The binder covers a patch of the mRNA interferase YoeB, from Lactobacillaceae, where largely nonpolar side chains on beta strands are bordered by loops bearing a lysine and a tryptophan. The binder is a nanobody, and both chains are numbered sequentially rather than by an antibody scheme.

Target sequence: MFNVKERRILKKHIKNLKSASLYKTYRKIHNKLETDPLIRTHHFELLAKRGVKPPVYSKRISQDNRIVYSVDLKSKEVIIFSAWWHYSSGNQSLIHNKI

Starting nanobody: QVQLQESGGGLVQAGGSLRLSCAASGRTFSSLSMGWFRQAPGKEREFVTAILAIGGYTNYADSVKGRFTISRDNAKNTAYLQMNSLKPEDTAVYYCAGRFMKLIVEESEVDYWGQGTQVTVSS

Co-folded model of the target and the binder:
């Protein structure tokens, strides 16, 4: 089992997912990350190779939205960075954790 | 397809700050991972920093950690490089770089380049 953590911004993203009727899909993917975060479903993609930090992947929630997360196999930890993005969402600033 | 245009370069005294901008035209910016490279005279172009298209994940070269910050504004189709505590060693031509979705780690991964903007840090 993996320990799945959500960054603070996900509270806002989940609100948006519920308004767009995508929350069930998000939950299904989230629950799978606890057991098999590397299973090749939902258009699984590698976004950043392992280096100093754990690798980063995405899975699609919808045509326009992806869940973006890191997987640390050694510590059995998954960190979800984002589950929502849109042109009008404003500044996606880095001050958020510089991870 | 996509054109990248840097701005904001110039002359600044050591210890000063400068903010570079990279405006993107063409395809959807929100799917474009962005990065910055730099090339000092007589040296190879080197990685400075990158930001993923989605999720705000960033990476920095050790030489700029804590001093430089990459960010993006999808509403303005623009990426930024905030450079603080500048040193003469930061003098270089700075290039904006783009890659579809995946984080940029090295020069060979870049899909789109800007023309470069000169940054000169005087002692």
């Amino acid at each position: 089992m993996f320990n799945v953590k959500e960054r603070r911004i996900l509270k806002k993203h989940i609100k948006n997912l519920k308004s767009a009727s995508l929350y069930k899909t998000y939950r299904k993917i989230h629950n799978k990350l606890e057991t098999d975060p590397l299973i090749r479903t939902h258009h699984f993609e590698l976004l950043a190779k392992r280096g100093v930090k754990p690798p980063v992947y995405s899975k699609r929630i919808s045509q326009d939205n992806r869940i973006v997360y890191s997987v640390d196999l050694k510590s059995k930890e998954v960190i979800i960075f984002s589950a929502w993005w849109h042109y009008s969402s404003g500044n996606q600033s880095l001050i958020h954790n510089k991870i | 397809q996509v054109q990248l245009q840097e701005s904001g370069g110039g002359l600044v005294q050591a210890g000063g700050s400068l903010r570079l901008s990279c405006a993107a035209s063409g395809r959807t910016f929100s799917s474009l991972s962005m990065g910055w490279f730099r090339q000092a005279p007589g040296k190879e172009r080197e990685f400075v920093t990158a930001i993923l298209a989605i999720g705000g994940y960033t990476n920095y070269a050790d030489s700029v950690k804590g001093r430089f910050t990459i960010s993006r504004d999808n509403a303005k189709n623009t990426a930024y490089l905030q450079m603080n505590s500048l040193k003469p060693e930061d003098t270089a031509v700075y290039y904006c770089a783009g890659r579809f979705m995946k984080l940029i780690v090295e020069e060979s991964e870049v899909d789109y380049w800007g023309q470069g903007t000169q940054v000169t840090v005087s002692s």

At the outset, the nanobody's CDR2 lies across target Leu47, Lys53, Val56, Val68, Phe81 and Trp85, while CDR3 meets Leu47 and Ala48. Each design is compared with the template, meaning the best design so far. Every structure and outcome here comes from computation, with nothing measured in the laboratory.

Would Met101→Asn be predicted to mature affinity? No, it erodes predicted affinity. The nanobody's Met101, in CDR3, only grazes target Leu47 and Arg66, yet with asparagine there the complex cannot be modelled with confidence. A short polar side chain may suit this spot less than a flexible nonpolar one, though such light contacts explain little. Methionine stays.

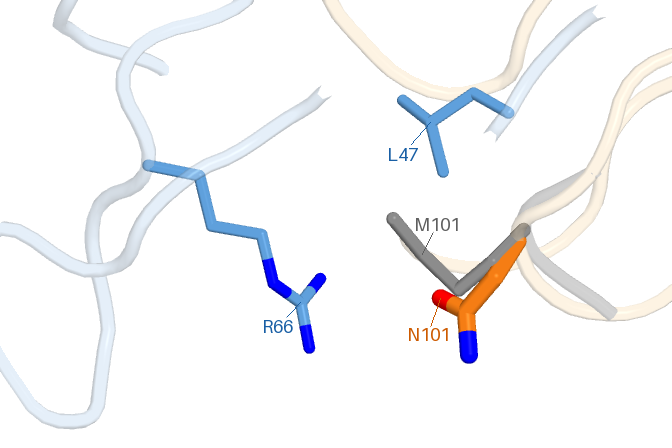
Met101→Asn is overlaid on the template's pose near Leu47 and Arg66, with the old side chain gray, the new one orange and target residues blue. The close-ups each come from a single predicted structure, whose polar contacts are dashed; a bond that most other predictions lack is treated as absent in the text.

Is the Gly55→Pro variant predicted to bind less well than the template? No, it is predicted to bind far better. Gly55 in CDR2 makes a backbone hydrogen bond to target Arg7, whereas proline rests against Val56 and Phe81. The nanobody shifts: its Ser31 gains packing and a hydrogen bond with target Trp85, its Ile54 reaches Ser82, and its Tyr57 and Thr58 let go of Lys53. Proline probably both covers nonpolar surface and stiffens the loop. This design becomes the template.

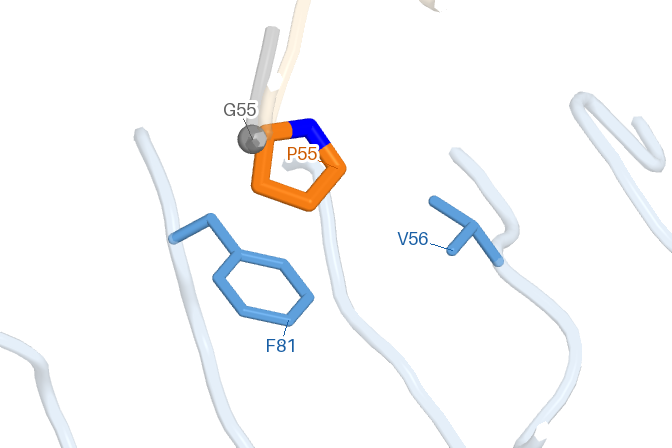
Gly55→Pro is shown beside target Val56 and Phe81, with the old binder overlaid on the new pose.

Should I expect Ile54→Pro to boost binding? No, expect a steep decline. Ile54 in CDR2 sits against target Val68, Ser82 and Trp85, and the proline variant has no reliable placement. Proline has less reach than isoleucine, and two prolines in a row may distort the loop. Ile54 is kept.

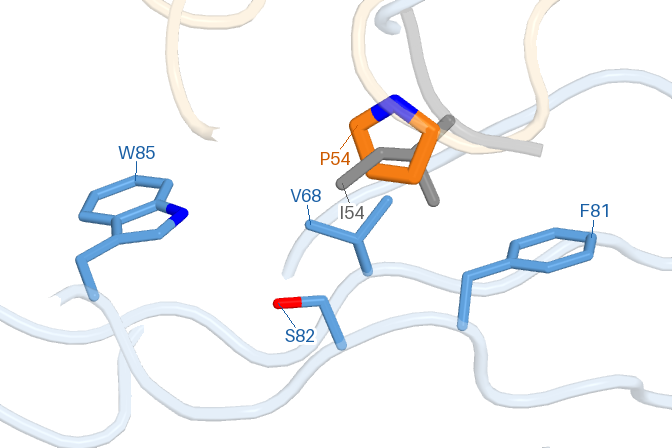
Ile54→Pro is shown with target Val68, Phe81, Ser82 and Trp85.

Would Met101→His count as affinity maturation in the model? No, modelled affinity falls. In this template, Met101 lies against target Leu47, Arg66 and Trp85. Histidine hydrogen-bonds to Arg66 and touches Trp85 and Tyr87, and the nanobody's Lys102 gains a salt bridge to Glu45. But position 101 leaves Leu47, and the nanobody's Ser31 loses its hydrogen bond to Trp85. The new polar contacts apparently do not repay the cost of the change, so methionine remains.

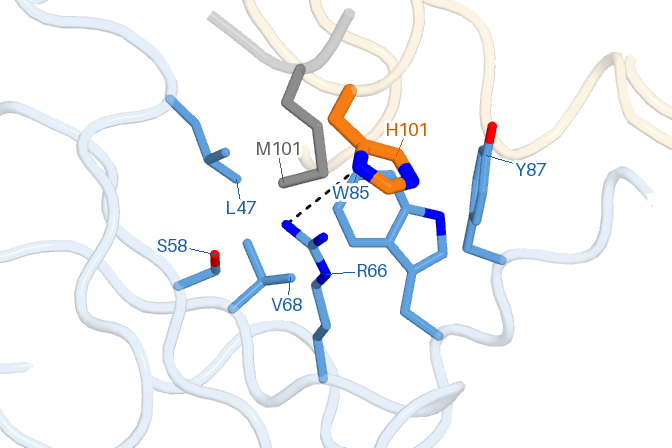
Met101→His is shown among target Leu47, Arg66, Trp85 and Tyr87.

Does the Leu103→Arg variant bind less well in the prediction? Yes, much less well. Leu103 in CDR3 forms a backbone-to-backbone hydrogen bond with target Leu47 and leans on Ala48. With arginine, no dependable pose emerges. A positive charge is probably unwelcome on this nonpolar spot, which lies just before the target's own Lys49 and Arg50. The mutation is dropped.

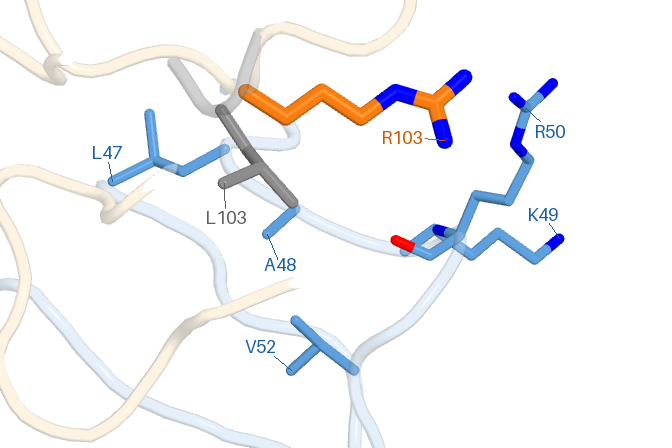
Leu103→Arg is overlaid on the template's pose near target Leu47, Ala48, Lys49 and Arg50.

Should I expect a boost from Met101→Leu? No, expect essentially no change. Of methionine's three target partners, Leu47, Arg66 and Trp85, leucine keeps only Arg66. The nanobody's Tyr57 trades Val52 for Lys53, its Thr58 gains a backbone hydrogen bond to Arg50, and its Ser31 loses the bond to Trp85. Gains and losses seem to balance, with leucine an acceptable nonpolar stand-in. The template is unchanged.

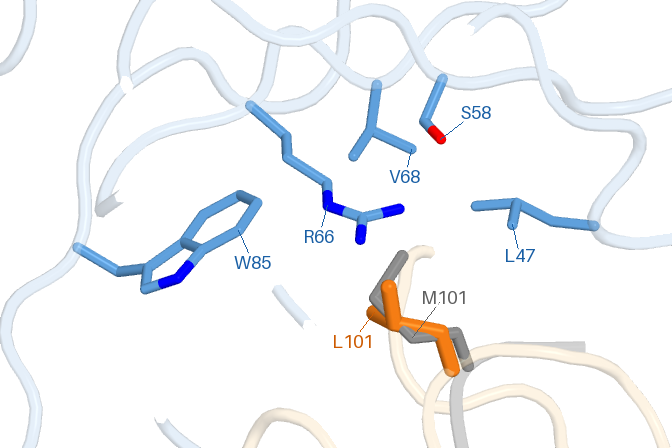
Met101→Leu is shown with target Leu47, Arg66 and Trp85.

Is Tyr57→Arg predicted to be an affinity-maturing change? No, predicted affinity drops sharply. The ring of Tyr57 in CDR2 covers target Val52 and Val56, and the arginine variant cannot be placed with confidence. Arginine likely makes a poor cover for two valines, and it would bring positive charge near target Lys53. Tyrosine stays.

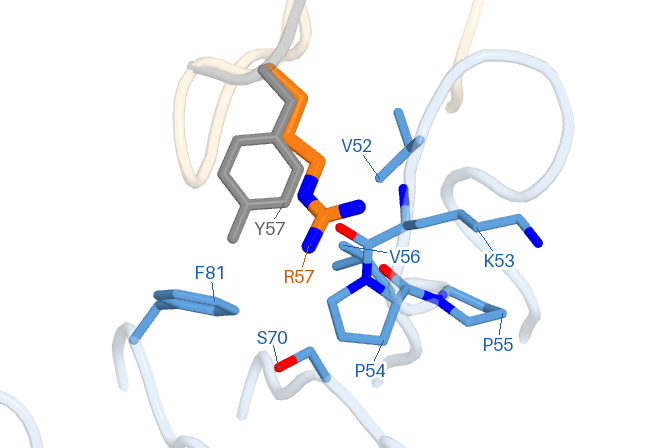
Tyr57→Arg is overlaid on the template's pose near target Val52, Lys53 and Val56.

Does Ser31→Arg weaken computed binding? No, computed binding improves. Ser31 in CDR1 both touches and hydrogen-bonds to target Trp85, and arginine keeps only the packing. The pose adjusts, bringing the nanobody's Thr28 onto Trp85 and drawing its Met101 off Arg66 and Trp85. Arginine's long chain and flat, charged tip can lie well against an aromatic ring, which may outweigh the lost bond. Arg31 joins Pro55 in the template.

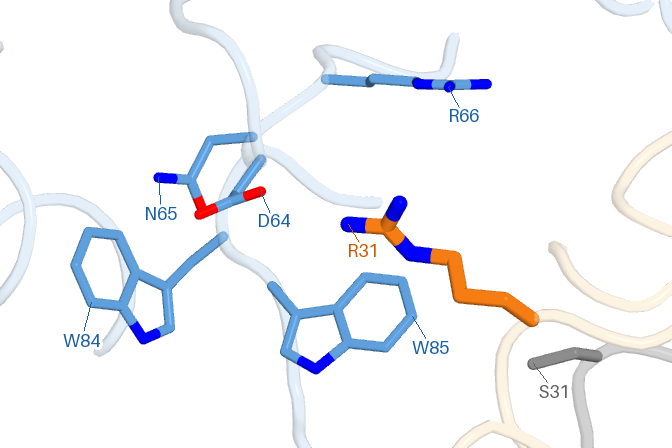
Ser31→Arg is shown with target Asp64, Arg66, Trp84 and Trp85.

Should I expect the reversion Pro55→Gly to help binding? No, expect a large decline. The nanobody's proline sits on target Val56 and Phe81, and without it the prediction settles on no trustworthy arrangement. Glycine offers no side chain and loosens the loop, and Arg31 evidently cannot compensate. Proline is retained.

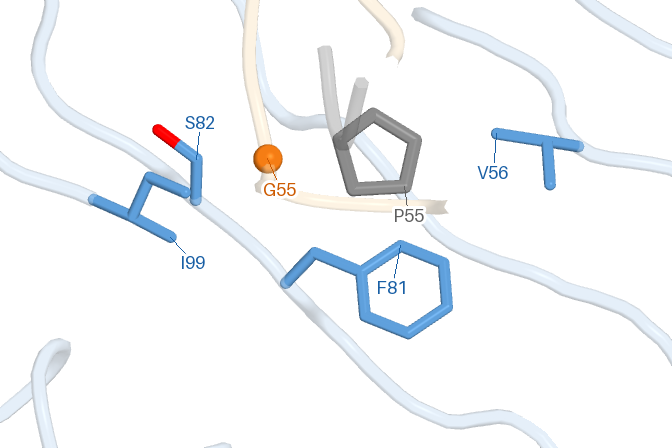
Pro55→Gly is shown with target Val56, Phe81 and Ser82.

Would Leu103→Met be expected to mature affinity? Yes, predicted affinity rises. Like leucine, methionine keeps the backbone hydrogen bond with target Leu47 and the contact with Ala48. The pose shifts, and the nanobody's Leu52 comes off Leu47. These contacts do not explain the gain, though a flexible, uncharged side chain may settle more easily here. Met103 is carried forward with Arg31 and Pro55.

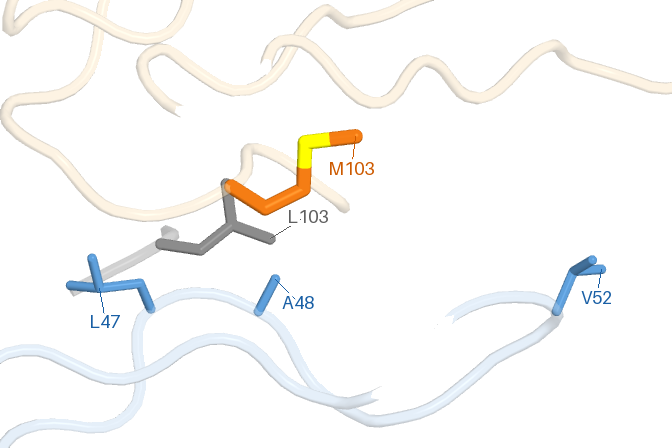
Leu103→Met is shown beside target Leu47, Ala48 and Val52.

With Met103 in place, is the Pro55→Gly variant predicted to bind less well? Yes, far less well. The nanobody moves, and where proline presses on target Val56 and Phe81, glycine merely brushes Arg7 and Phe81. Proline's advantage over glycine therefore holds in this background too, and it stays.

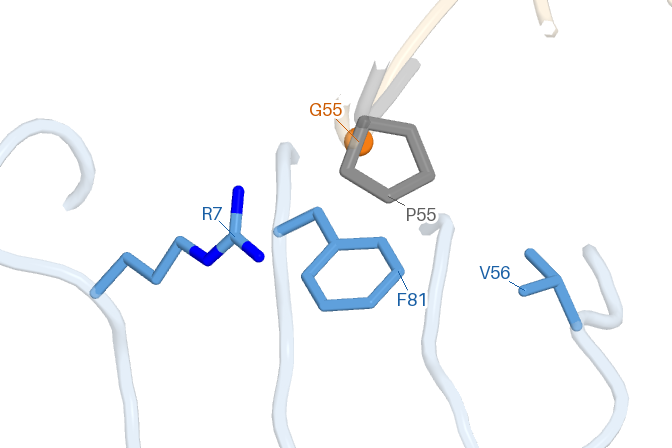
Pro55→Gly is shown with target Arg7, Val56 and Phe81.

Should I expect Leu52→Trp to strengthen binding? No, expect a severe loss. Leu52 in CDR2 now fits against target Ala48 and Val56, and the tryptophan variant yields no convincing model of the complex. Both residues are hydrophobic, so size is the likely problem: the double ring may not fit between the two surfaces. Leucine is kept.

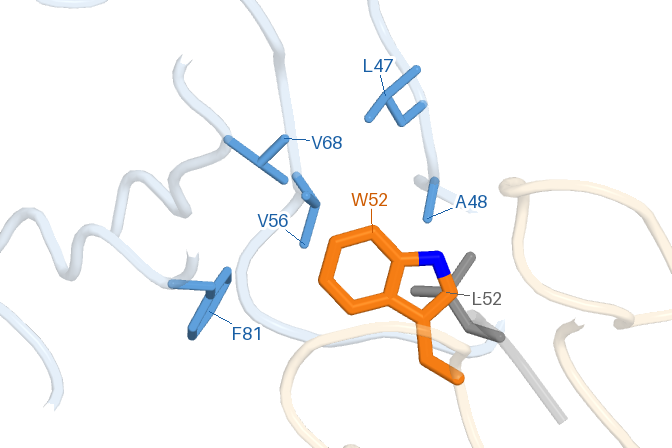
Leu52→Trp is shown with target Leu47, Ala48, Val56 and Phe81.

Would the model treat Met101→Ile as affinity-maturing? No, modelled affinity erodes badly. Met101 in the current template touches target Leu47 and Arg66, and isoleucine keeps both while adding Trp85. In the shifted pose, the nanobody's Ile54 also reaches Trp85, and its Arg31 moves away from the like charge of Arg66. All this looks favorable, so the contacts do not account for the result. Isoleucine branches right next to the backbone, which may strain CDR3. Methionine stays.

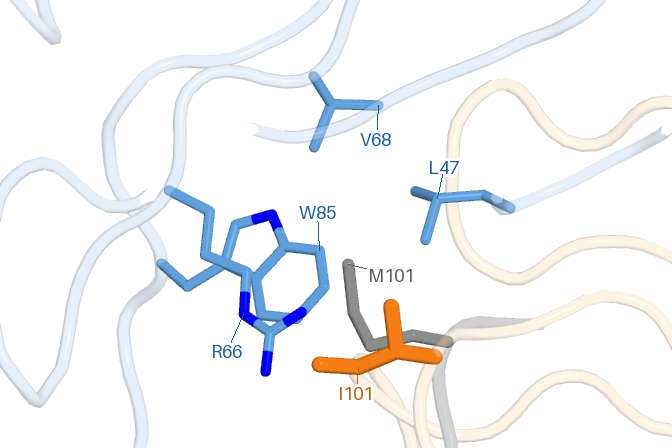
Met101→Ile is shown among target Leu47, Arg66, Val68 and Trp85.

Is the Met101→Val variant computed to bind less well than the template? Yes, by a wide margin. Valine keeps target Leu47 and trades Arg66 for Trp85. The pose changes, with the nanobody's Arg31 leaving Arg66 and touching Tyr87, its Ile54 meeting Trp85, and its Lys102 meeting Glu45. Again, added contacts bring no benefit. Valine shares isoleucine's branching at the beta carbon, which the tolerated leucine lacks, so shape is a plausible cause. The template stands.

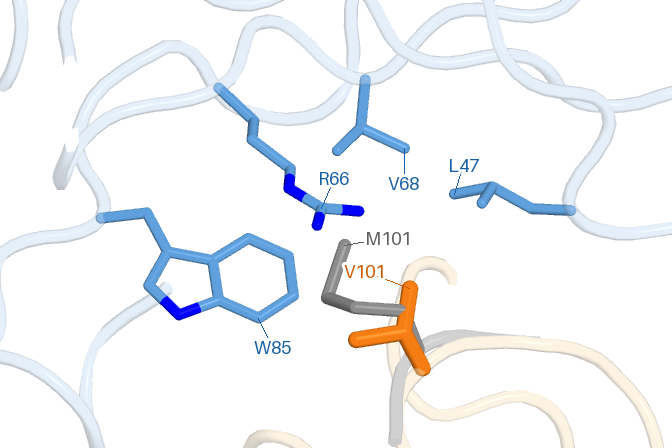
Met101→Val is shown among target Leu47, Arg66, Val68 and Trp85.

Should I expect Pro55→Leu to improve binding? No, expect a sharp fall. Leucine could in principle cover target Val56 and Phe81 as the nanobody's proline does, yet no credible pose results. Nonpolar character alone appears insufficient, and proline's compact ring or its hold on the backbone may be what matters. Proline remains.

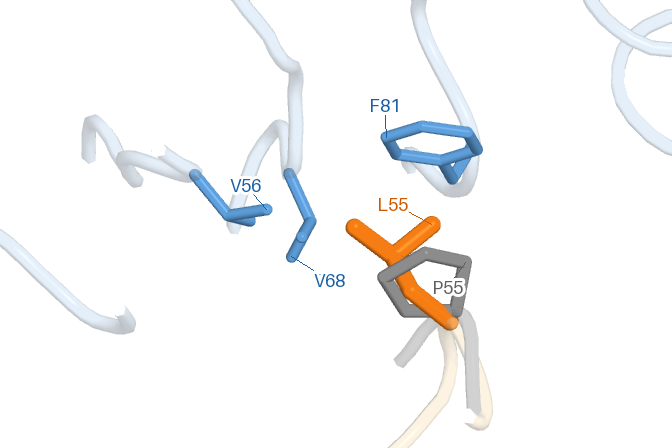
Pro55→Leu is overlaid on the template's pose near target Val56, Val68 and Phe81.

Would Pro55→Met be predicted to mature affinity? No, it greatly erodes predicted affinity. Proline's fit on target Val56 and Phe81 gives way to a complex too uncertain to interpret. Methionine is more pliable than leucine, but like leucine and glycine it cannot restrain CDR2 as proline does. The mutation is set aside.

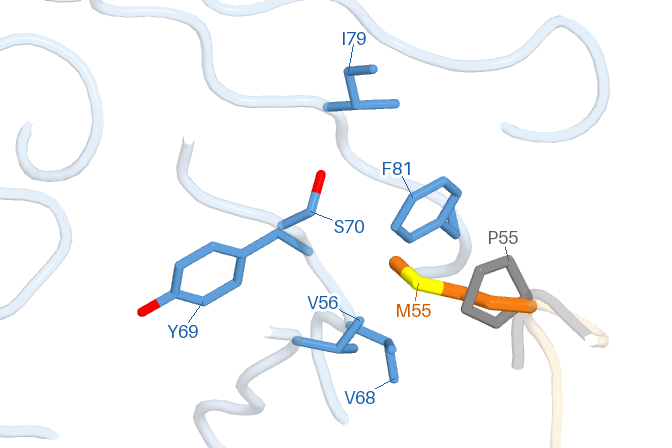
Pro55→Met is overlaid on the template's pose near target Val56, Val68 and Phe81.

Does the Arg27→Val variant bind less well in the model? Yes, less well. Arg27 in CDR1 reaches Leu94 in a target helix, while valine touches the neighboring Ile95 in a shifted pose. One packing contact replaces another, so the cause is unclear, though arginine's length may help it span the gap. Arginine stays.

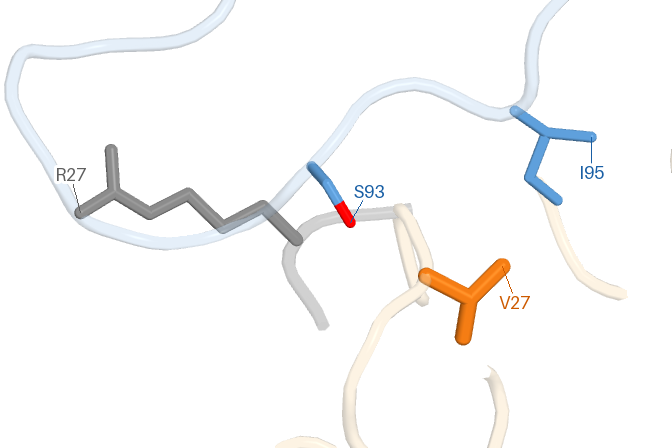
Arg27→Val is shown near target Ser93 and Ile95, with the old binder overlaid on the new pose.

Which design comes out best overall? It is Ser31→Arg/Gly55→Pro/Leu103→Met, which has a confidently modelled interface and is predicted to bind far better than the starting nanobody.

Final sequence: QVQLQESGGGLVQAGGSLRLSCAASGRTFSRLSMGWFRQAPGKEREFVTAILAIPGYTNYADSVKGRFTISRDNAKNTAYLQMNSLKPEDTAVYYCAGRFMKMIVEESEVDYWGQGTQVTVSS

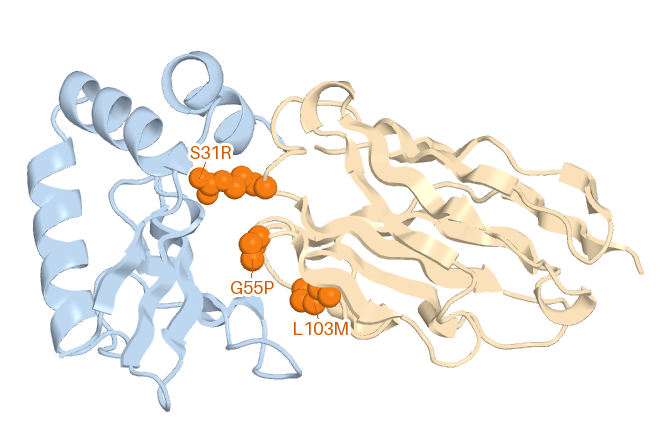
The whole final complex is shown with the target pale blue, the binder pale orange and the side chains that differ from the start as orange spheres.

What does this target want from a binder? The predictions favor close nonpolar coverage of its strands by CDR2. Proline at binder position 55, on target Val56 and Phe81, gives the largest gain. Around it, they favor keeping Leu52 on Ala48 and Val56, the branched Ile54 on Val68 and Ser82, and the aromatic Tyr57 on Lys53 and Val56.

In CDR3, they favor methionine at 103, with its backbone bonded to target Leu47, and a nonpolar side chain without beta branching at 101, either methionine or leucine. In CDR1, they favor long arginines at 27, against target Leu94, and at 31, against Trp85, even though the latter sits near the like charge of Arg66.

The predictions weigh against glycine, leucine or methionine at binder position 55, proline at 54, tryptophan's bulk at 52, arginine at 57 or 103, valine at 27, and polar or beta-branched side chains at 101. Across this surface, they favor side chains of fitting shape over simply adding contacts.